# Side-chain edits in a minibinder against a Hyphomicrobiales response regulator

The binder covers a largely helical surface of a response regulator from Hyphomicrobiales. Acidic residues lie at one end of this patch, aliphatic side chains fill its middle, and a loop leading into another helix borders it.

Target sequence: MAVFVIEDDEAVRDALVILLSQFGHQVSGYPDAESFLTDVLPGEDDVVLIDLGLPGLPGNQLLRWLNALAAPPRVVVISGQSQSAILDAMRDFSAVPVLRKPLTVGSLSAVL

Starting minibinder, 71 residues: SSPYERYLQRKLKYYQRKHATFAGFVRDAEEEIAAAGVIDPEKEQLLANLKEERAKAGRMIAKLQRLLAAV

Predicted structure:
Amino acid sequence: MAVFVIEDDEAVRDALVILLSQFGHQVSGYPDAESFLTDVLPGEDDVVLIDLGLPGLPGNQLLRWLNALAAPPRVVVISGQSQSAILDAMRDFSAVPVLRKPLTVGSLSAVL
Amino acid sequence: SSPYERYLQRKLKYYQRKHATFAGFVRDAEEEIAAAGVIDPEKEQLLANLKEERAKAGRMIAKLQRLLAAV
Repeated sequence: MAVFVIEDDEAVRDALVILLSQFGHQVSGYPDAESFLTDVLPGEDDVVLIDLGLPGLPGNQLLRWLNALAAPPRVVVISGQSQSAILDAMRDFSAVPVLRKPLTVGSLSAVL
Repeated sequence: SSPYERYLQRKLKYYQRKHATFAGFVRDAEEEIAAAGVIDPEKEQLLANLKEERAKAGRMIAKLQRLLAAV
């Protein structure tokens, strides 16, 4: 099981990789969906944390692509957007956990 | 501003954001430990590691601020 963090803020991304590695996970960070998809085909035992506010391919479109895989990974969505923006972006998805920024140790450990 | 000054300002912003992120993790971990009321060596070690990451970022902030003051 590997954890993939898709987050465009380099400082936040680096901090998340360090934190989640302290939980004992194998963790990789990517700045955008395109670099992630070029490097990785995640499997059903993997977890992908996706920021909704990605540059380029939006996070909800990455989520749609991942859900279309034959053996989709588990996805957790991260957002610093308003509640209404989150509801709009996530309107076509159900049962996907959403963590609001600022992220906490407790909220991250609970979803992993 | 000079290219060197802009480079230092970008690095300062990066470490300020990193420090703020780890400060939040430290605060949250401290609250969890206090609420639990029992000693858990793994949670104590996690807290110590998070504090060290916050401290590393803090030292870089201080260094970059001194460099910017000298230009």

The binder meets this surface through its helices 1 and 2. Each round compares a variant with the parent, the best design up to that point. All structures and binding effects are computed, not measured.

## 1. Asn49Asp

With Asn49Asp, the parent is predicted to remain by far the better binder. Asn49, on helix 2, lies against target Gln22 and hydrogen-bonds to it. The variant cannot be placed reliably on the target, perhaps because aspartate adds a charge and cannot donate that kind of bond.

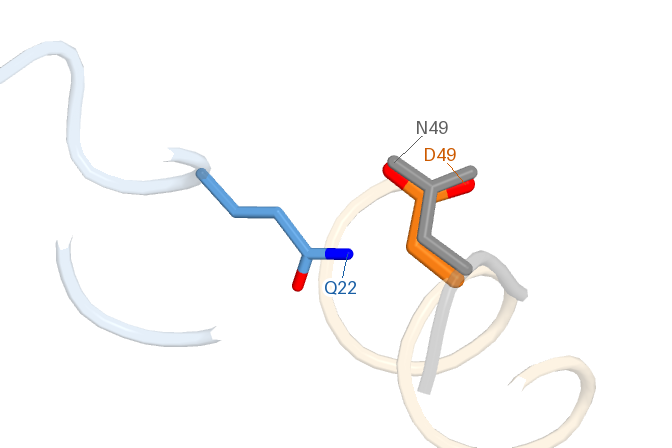
Asn49Asp beside target Gln22, with the old side chain in gray, the new one in orange and the target in blue. The close-ups each come from a single predicted structure, whose polar contacts are dashed; the description keeps to bonds found in a majority of the models.

## 2. Tyr14Lys + Phe25Tyr

Tyr14Lys + Phe25Tyr is predicted to reduce binding sharply. On helix 1, Tyr14 rests on target Glu10 and Ala11 and hydrogen-bonds to target Asp14, while Phe25 sits among target Ala15, Leu19, Leu103 and Val105. No dependable complex emerges. Either the lost ring at 14 or a hydroxyl in nonpolar surroundings at 25 could be responsible.

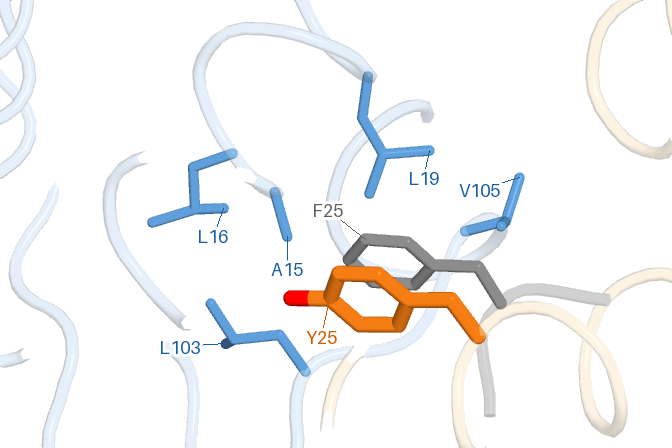
Phe25Tyr among target Ala15, Leu16, Leu19, Leu103 and Val105.

## 3. Asp28Val

Asp28Val gives a large loss in computed affinity. Asp28, on helix 1, touches target Thr104 and hydrogen-bonds to the backbone of Val105 and Gly106. A valine side chain cannot make such bonds, which may be why the variant's placement is uncertain.

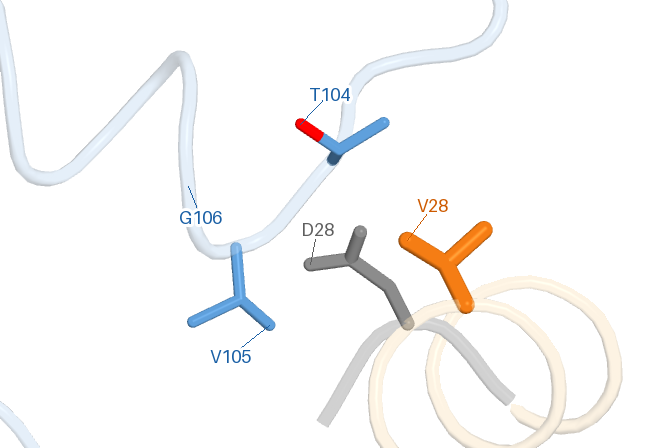
Asp28Val beside target Thr104, Val105 and Gly106.

## 4. Asp28Ser

The Asp28Ser variant shows much better predicted binding and becomes the parent. Serine keeps the contact with target Thr104 and the backbone bond to Val105, but gives up the bond to Gly106. A small, neutral hydroxyl may cost less to shield from water than a carboxylate, outweighing the lost bond.

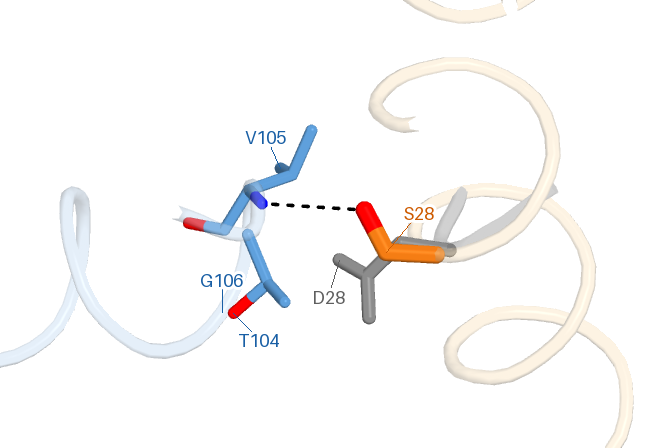
Asp28Ser beside target Thr104, Val105 and Gly106.

## 5. Thr21Leu + Phe25Leu

For Thr21Leu + Phe25Leu, modelled affinity declines steeply. On helix 1, Leu21 adds target Ala11 and Val12 to threonine's contact with Ala15. Leu25 keeps target Leu19 and Val105 and gains Thr104, but loses Ala15 and Leu103. Binder Leu50 also parts from target Leu19. Poorer filling of the hydrophobic pocket is plausible, though neither edit is isolated.

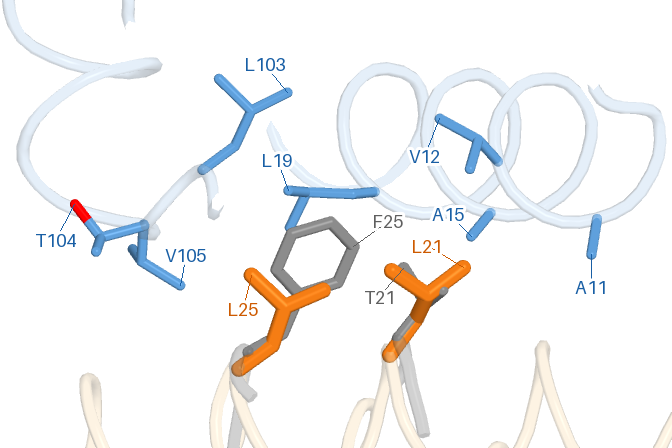
Thr21Leu + Phe25Leu with target Ala11, Val12, Ala15, Leu19 and Leu103 to Val105.

## 6. Tyr14His

Under Tyr14His, predicted affinity goes down markedly. Histidine still touches target Glu10 and Ala11 but loses both packing and hydrogen bonding with target Asp14, probably because it is shorter. A new salt bridge from binder Lys18 to that aspartate does not make up the difference.

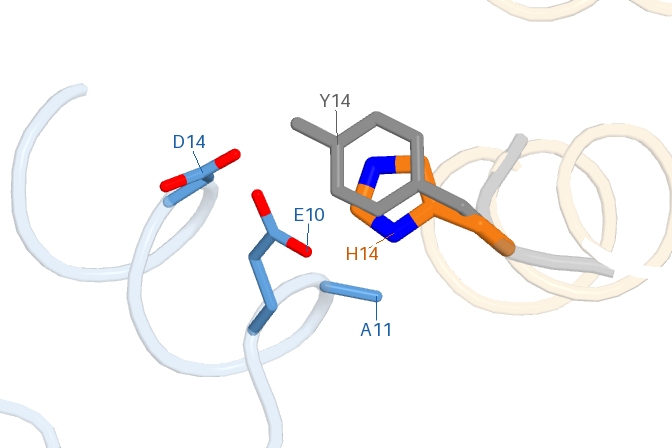
Tyr14His against target Glu10, Ala11 and Asp14.

## 7. Tyr14Arg

Against Tyr14Arg, the parent is expected to bind far better. Arginine packs against target Glu10 and forms a salt bridge with it, but leaves Ala11 and Asp14. Even on this acidic surface, a complementary charge appears to be a poor substitute for tyrosine's ring and hydroxyl.

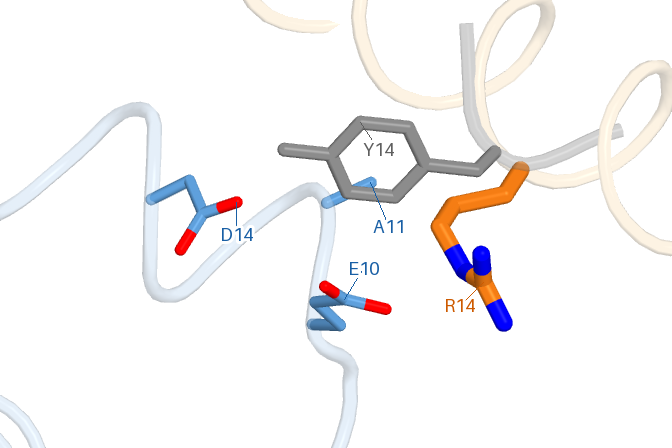
Tyr14Arg with target Glu10, Ala11 and Asp14.

## 8. Phe22Tyr

Phe22Tyr is predicted to reduce binding greatly. Both rings at this helix 1 position lie on target Ala15 and Ile18, so the contacts do not explain the loss. The added hydroxyl may be poorly accommodated.

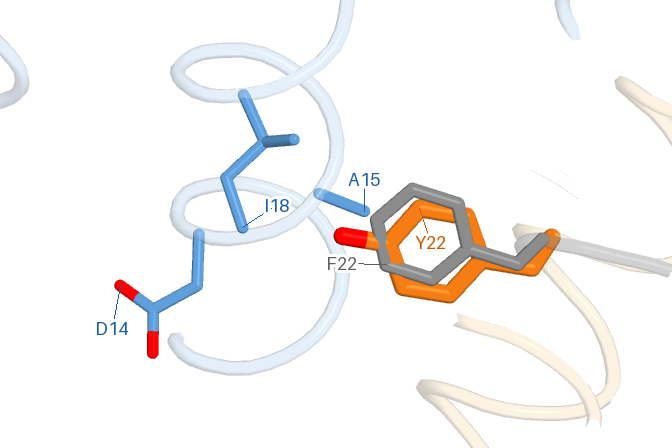
Phe22Tyr near target Asp14, Ala15 and Ile18.

## 9. Arg17Lys + Phe25Arg

Arg17Lys + Phe25Arg brings a large loss in computed affinity, with no trustworthy bound arrangement. In the parent, Arg17 on helix 1 forms a salt bridge with target Asp9. Lysine preserves that charge, whereas Arg25 would bring one into the hydrophobic pocket, making it the likelier but unproven cause.

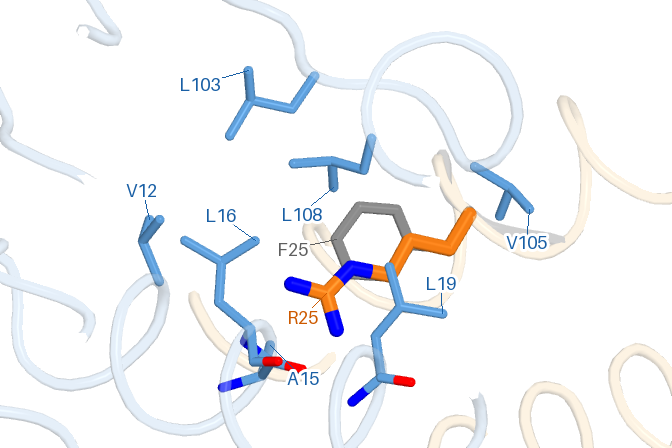
Phe25Arg, laid onto the parent's pose, among target Val12, Ala15, Leu16, Leu19, Leu103, Val105 and Leu108.

## 10. Ser28Gln

The Ser28Gln variant shows much poorer predicted binding. Glutamine retains serine's contacts and restores the backbone bond to target Gly106, yet binder Phe25 loses touch with target Ala15. The longer side chain may gain its bond at the expense of nearby packing.

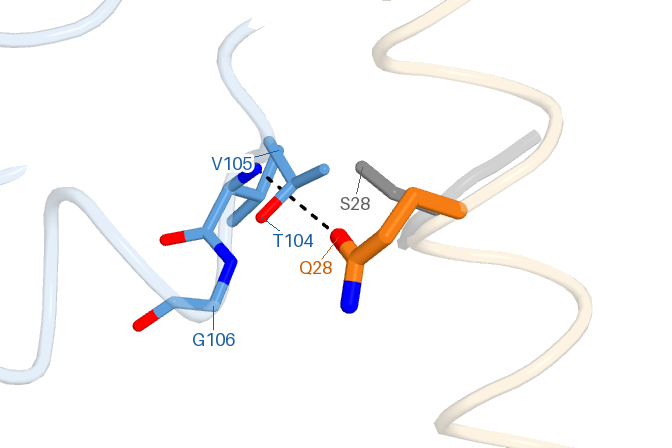
Ser28Gln beside target Thr104, Val105 and Gly106.

## 11. Lys18Phe + Glu53Arg

For Lys18Phe + Glu53Arg, modelled affinity holds roughly steady, and the parent is kept. Lys18, on helix 1, only grazes the target, whereas phenylalanine settles against target Asp14, Ala15 and Ile18. Position 53, on helix 2, touches target Ile18 with either charge. The edits may each be neutral, or they may cancel.

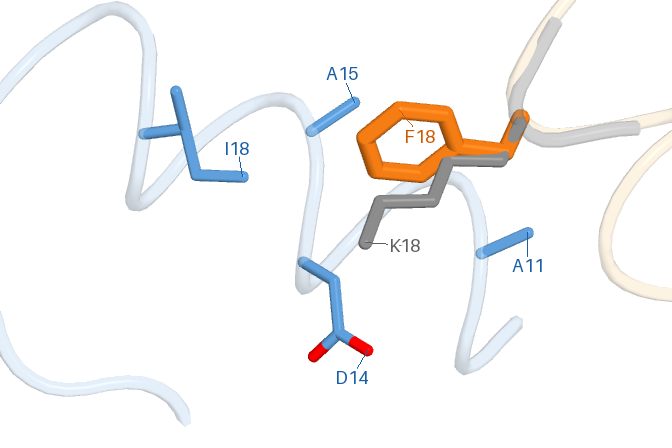
Lys18Phe with target Ala11, Asp14, Ala15 and Ile18.

## 12. Phe25Ser

Under Phe25Ser, predicted affinity drops sharply, and the binder finds no well-defined position. Serine is small and polar, and presumably leaves the space among target Ala15, Leu19, Leu103 and Val105 unfilled. Here the loss traces to position 25 alone.

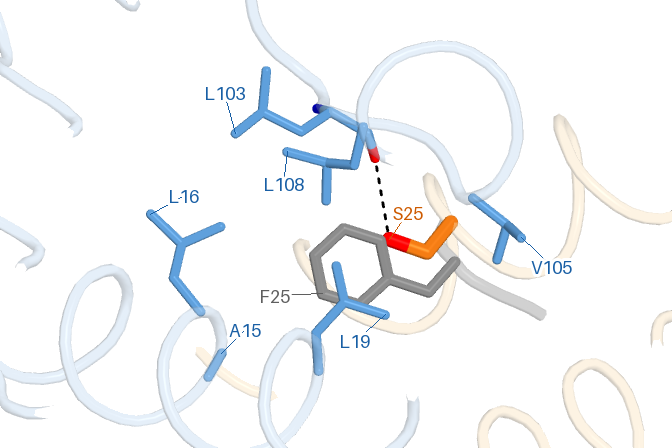
Phe25Ser among target Ala15, Leu16, Leu19, Leu103, Val105 and Leu108.

## 13. Phe22Val

Phe22Val is expected to roughly match the parent, which stays. Valine loses target Ile18 and only brushes Ala15. The ring's packing therefore seems dispensable, suggesting that tyrosine's penalty at this position comes from its extra polarity or length.

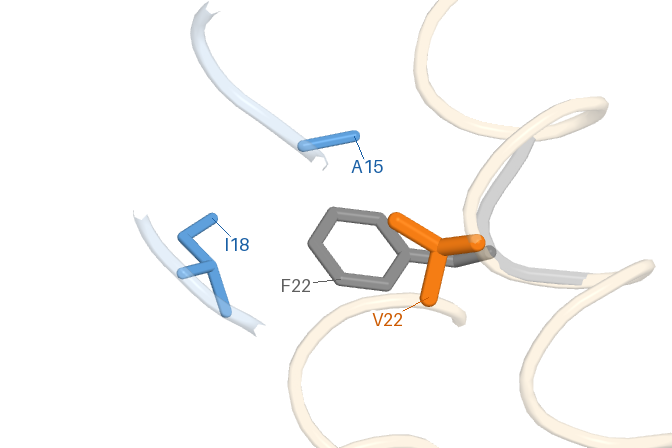
Phe22Val near target Ala15 and Ile18.

## 14. Phe25Ile + Glu32Ser

Phe25Ile + Glu32Ser is predicted to reduce binding severely, leaving the bound geometry unresolved. In the parent, Glu32 on helix 1 hydrogen-bonds to the backbone of target Gly106. Serine may not reach that far, and branched isoleucine may fill the pocket less well than a ring; their effects cannot be separated.

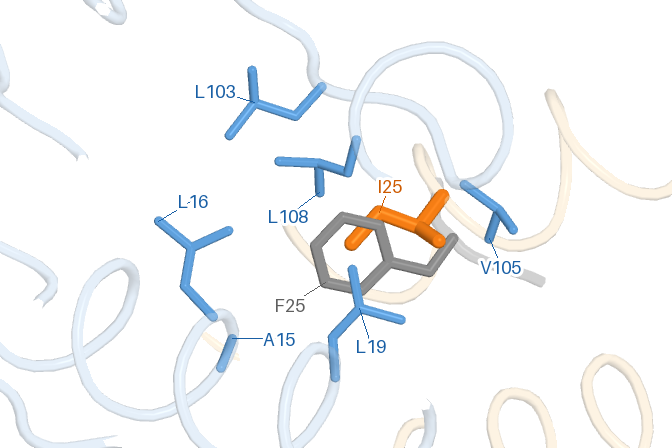
Phe25Ile among target Ala15, Leu16, Leu19, Leu103, Val105 and Leu108.

## 15. Ser28Lys

Ser28Lys gives a large loss in computed affinity, and no convincing complex. Serine fits against target Thr104 and bonds to the Val105 backbone. Lysine is long and cannot accept a hydrogen bond, so it probably suits the exposed amides at the start of this target helix poorly.

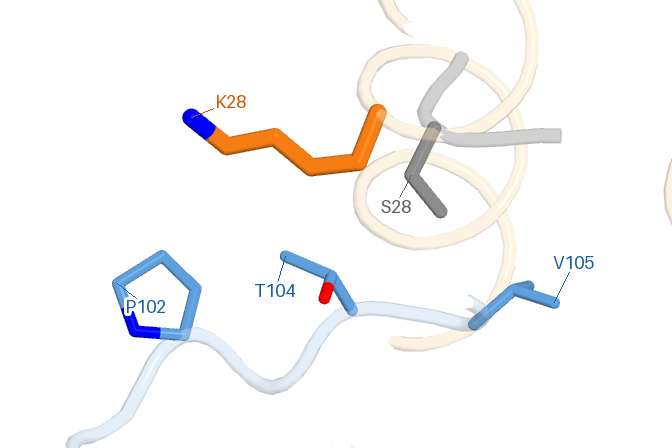
Ser28Lys near target Pro102, Thr104 and Val105.

## 16. Arg17Thr

The Arg17Thr variant shows better predicted binding and becomes the parent. It trades the salt bridge with target Asp9 for packing against target Ala11. Salt bridges exposed to water often contribute little, and a compact side chain may lose less freedom on binding than arginine does.

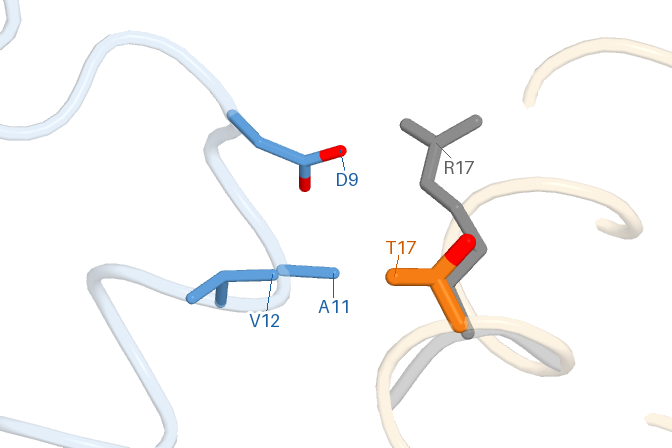
Arg17Thr with target Asp9, Ala11 and Val12.

## 17. Lys18Leu + Glu42Lys

For Lys18Leu + Glu42Lys, modelled affinity improves, and both edits are kept. Leu18 replaces lysine's glancing contacts with packing against target Ala11 and Ala15, whose methyl groups suit an aliphatic partner. Position 42, on helix 2, makes no persistent target contact before or after. Leucine is thus the likelier contributor, although the charge reversal could act indirectly.

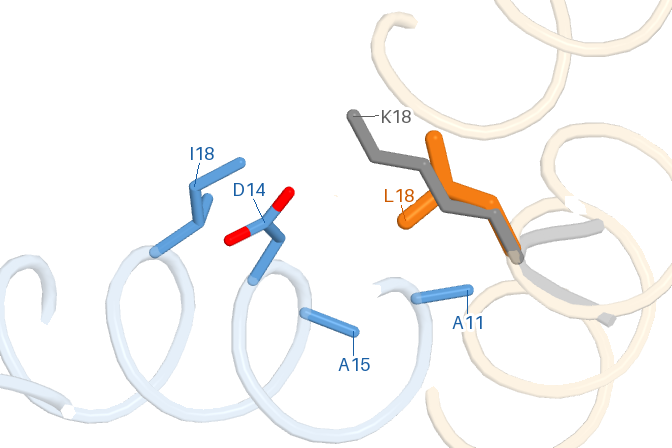
Lys18Leu with target Ala11, Asp14, Ala15 and Ile18.

## The best design and what the target favors

The top-ranked design carries Arg17Thr + Lys18Leu + Asp28Ser + Glu42Lys. It is predicted to bind far better than the start, and its interface is modelled with confidence.

Final sequence: SSPYERYLQRKLKYYQTLHATFAGFVRSAEEEIAAAGVIDPKKEQLLANLKEERAKAGRMIAKLQRLLAAV

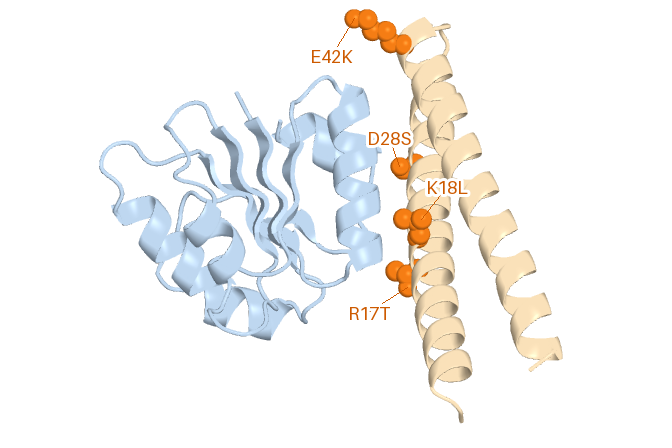
The final complex, with the target in pale blue, the binder in pale orange and side chains that differ from the start as orange spheres.

The predictions favor three anchors on binder helix 1. Phe25 fills the pocket formed, in the final complex, by target Ala15, Leu19, Leu103, Val105 and Leu108. Every variant replacing it fares much worse, although only serine is tested alone. Tyr14 combines ring packing with a hydrogen bond to target Asp14, and position 28 does best with a small, neutral side chain that bonds to the target backbone.

Between these anchors, the predictions favor modest side chains that pack against the target's alanines, as Thr17 and probably Leu18 do. Binder position 22 accepts either phenylalanine or valine, while on helix 2 the neutral amide of Asn49 is preferred opposite target Gln22.

The changes predicted to weaken binding, and so to avoid, are removing Phe25, placing histidine or arginine at 14, tyrosine at 22 or aspartate at 49, and giving position 28 a long, charged or nonpolar side chain. An extra hydrogen bond or salt bridge does not raise computed affinity in these variants when anchor packing is lost along with it.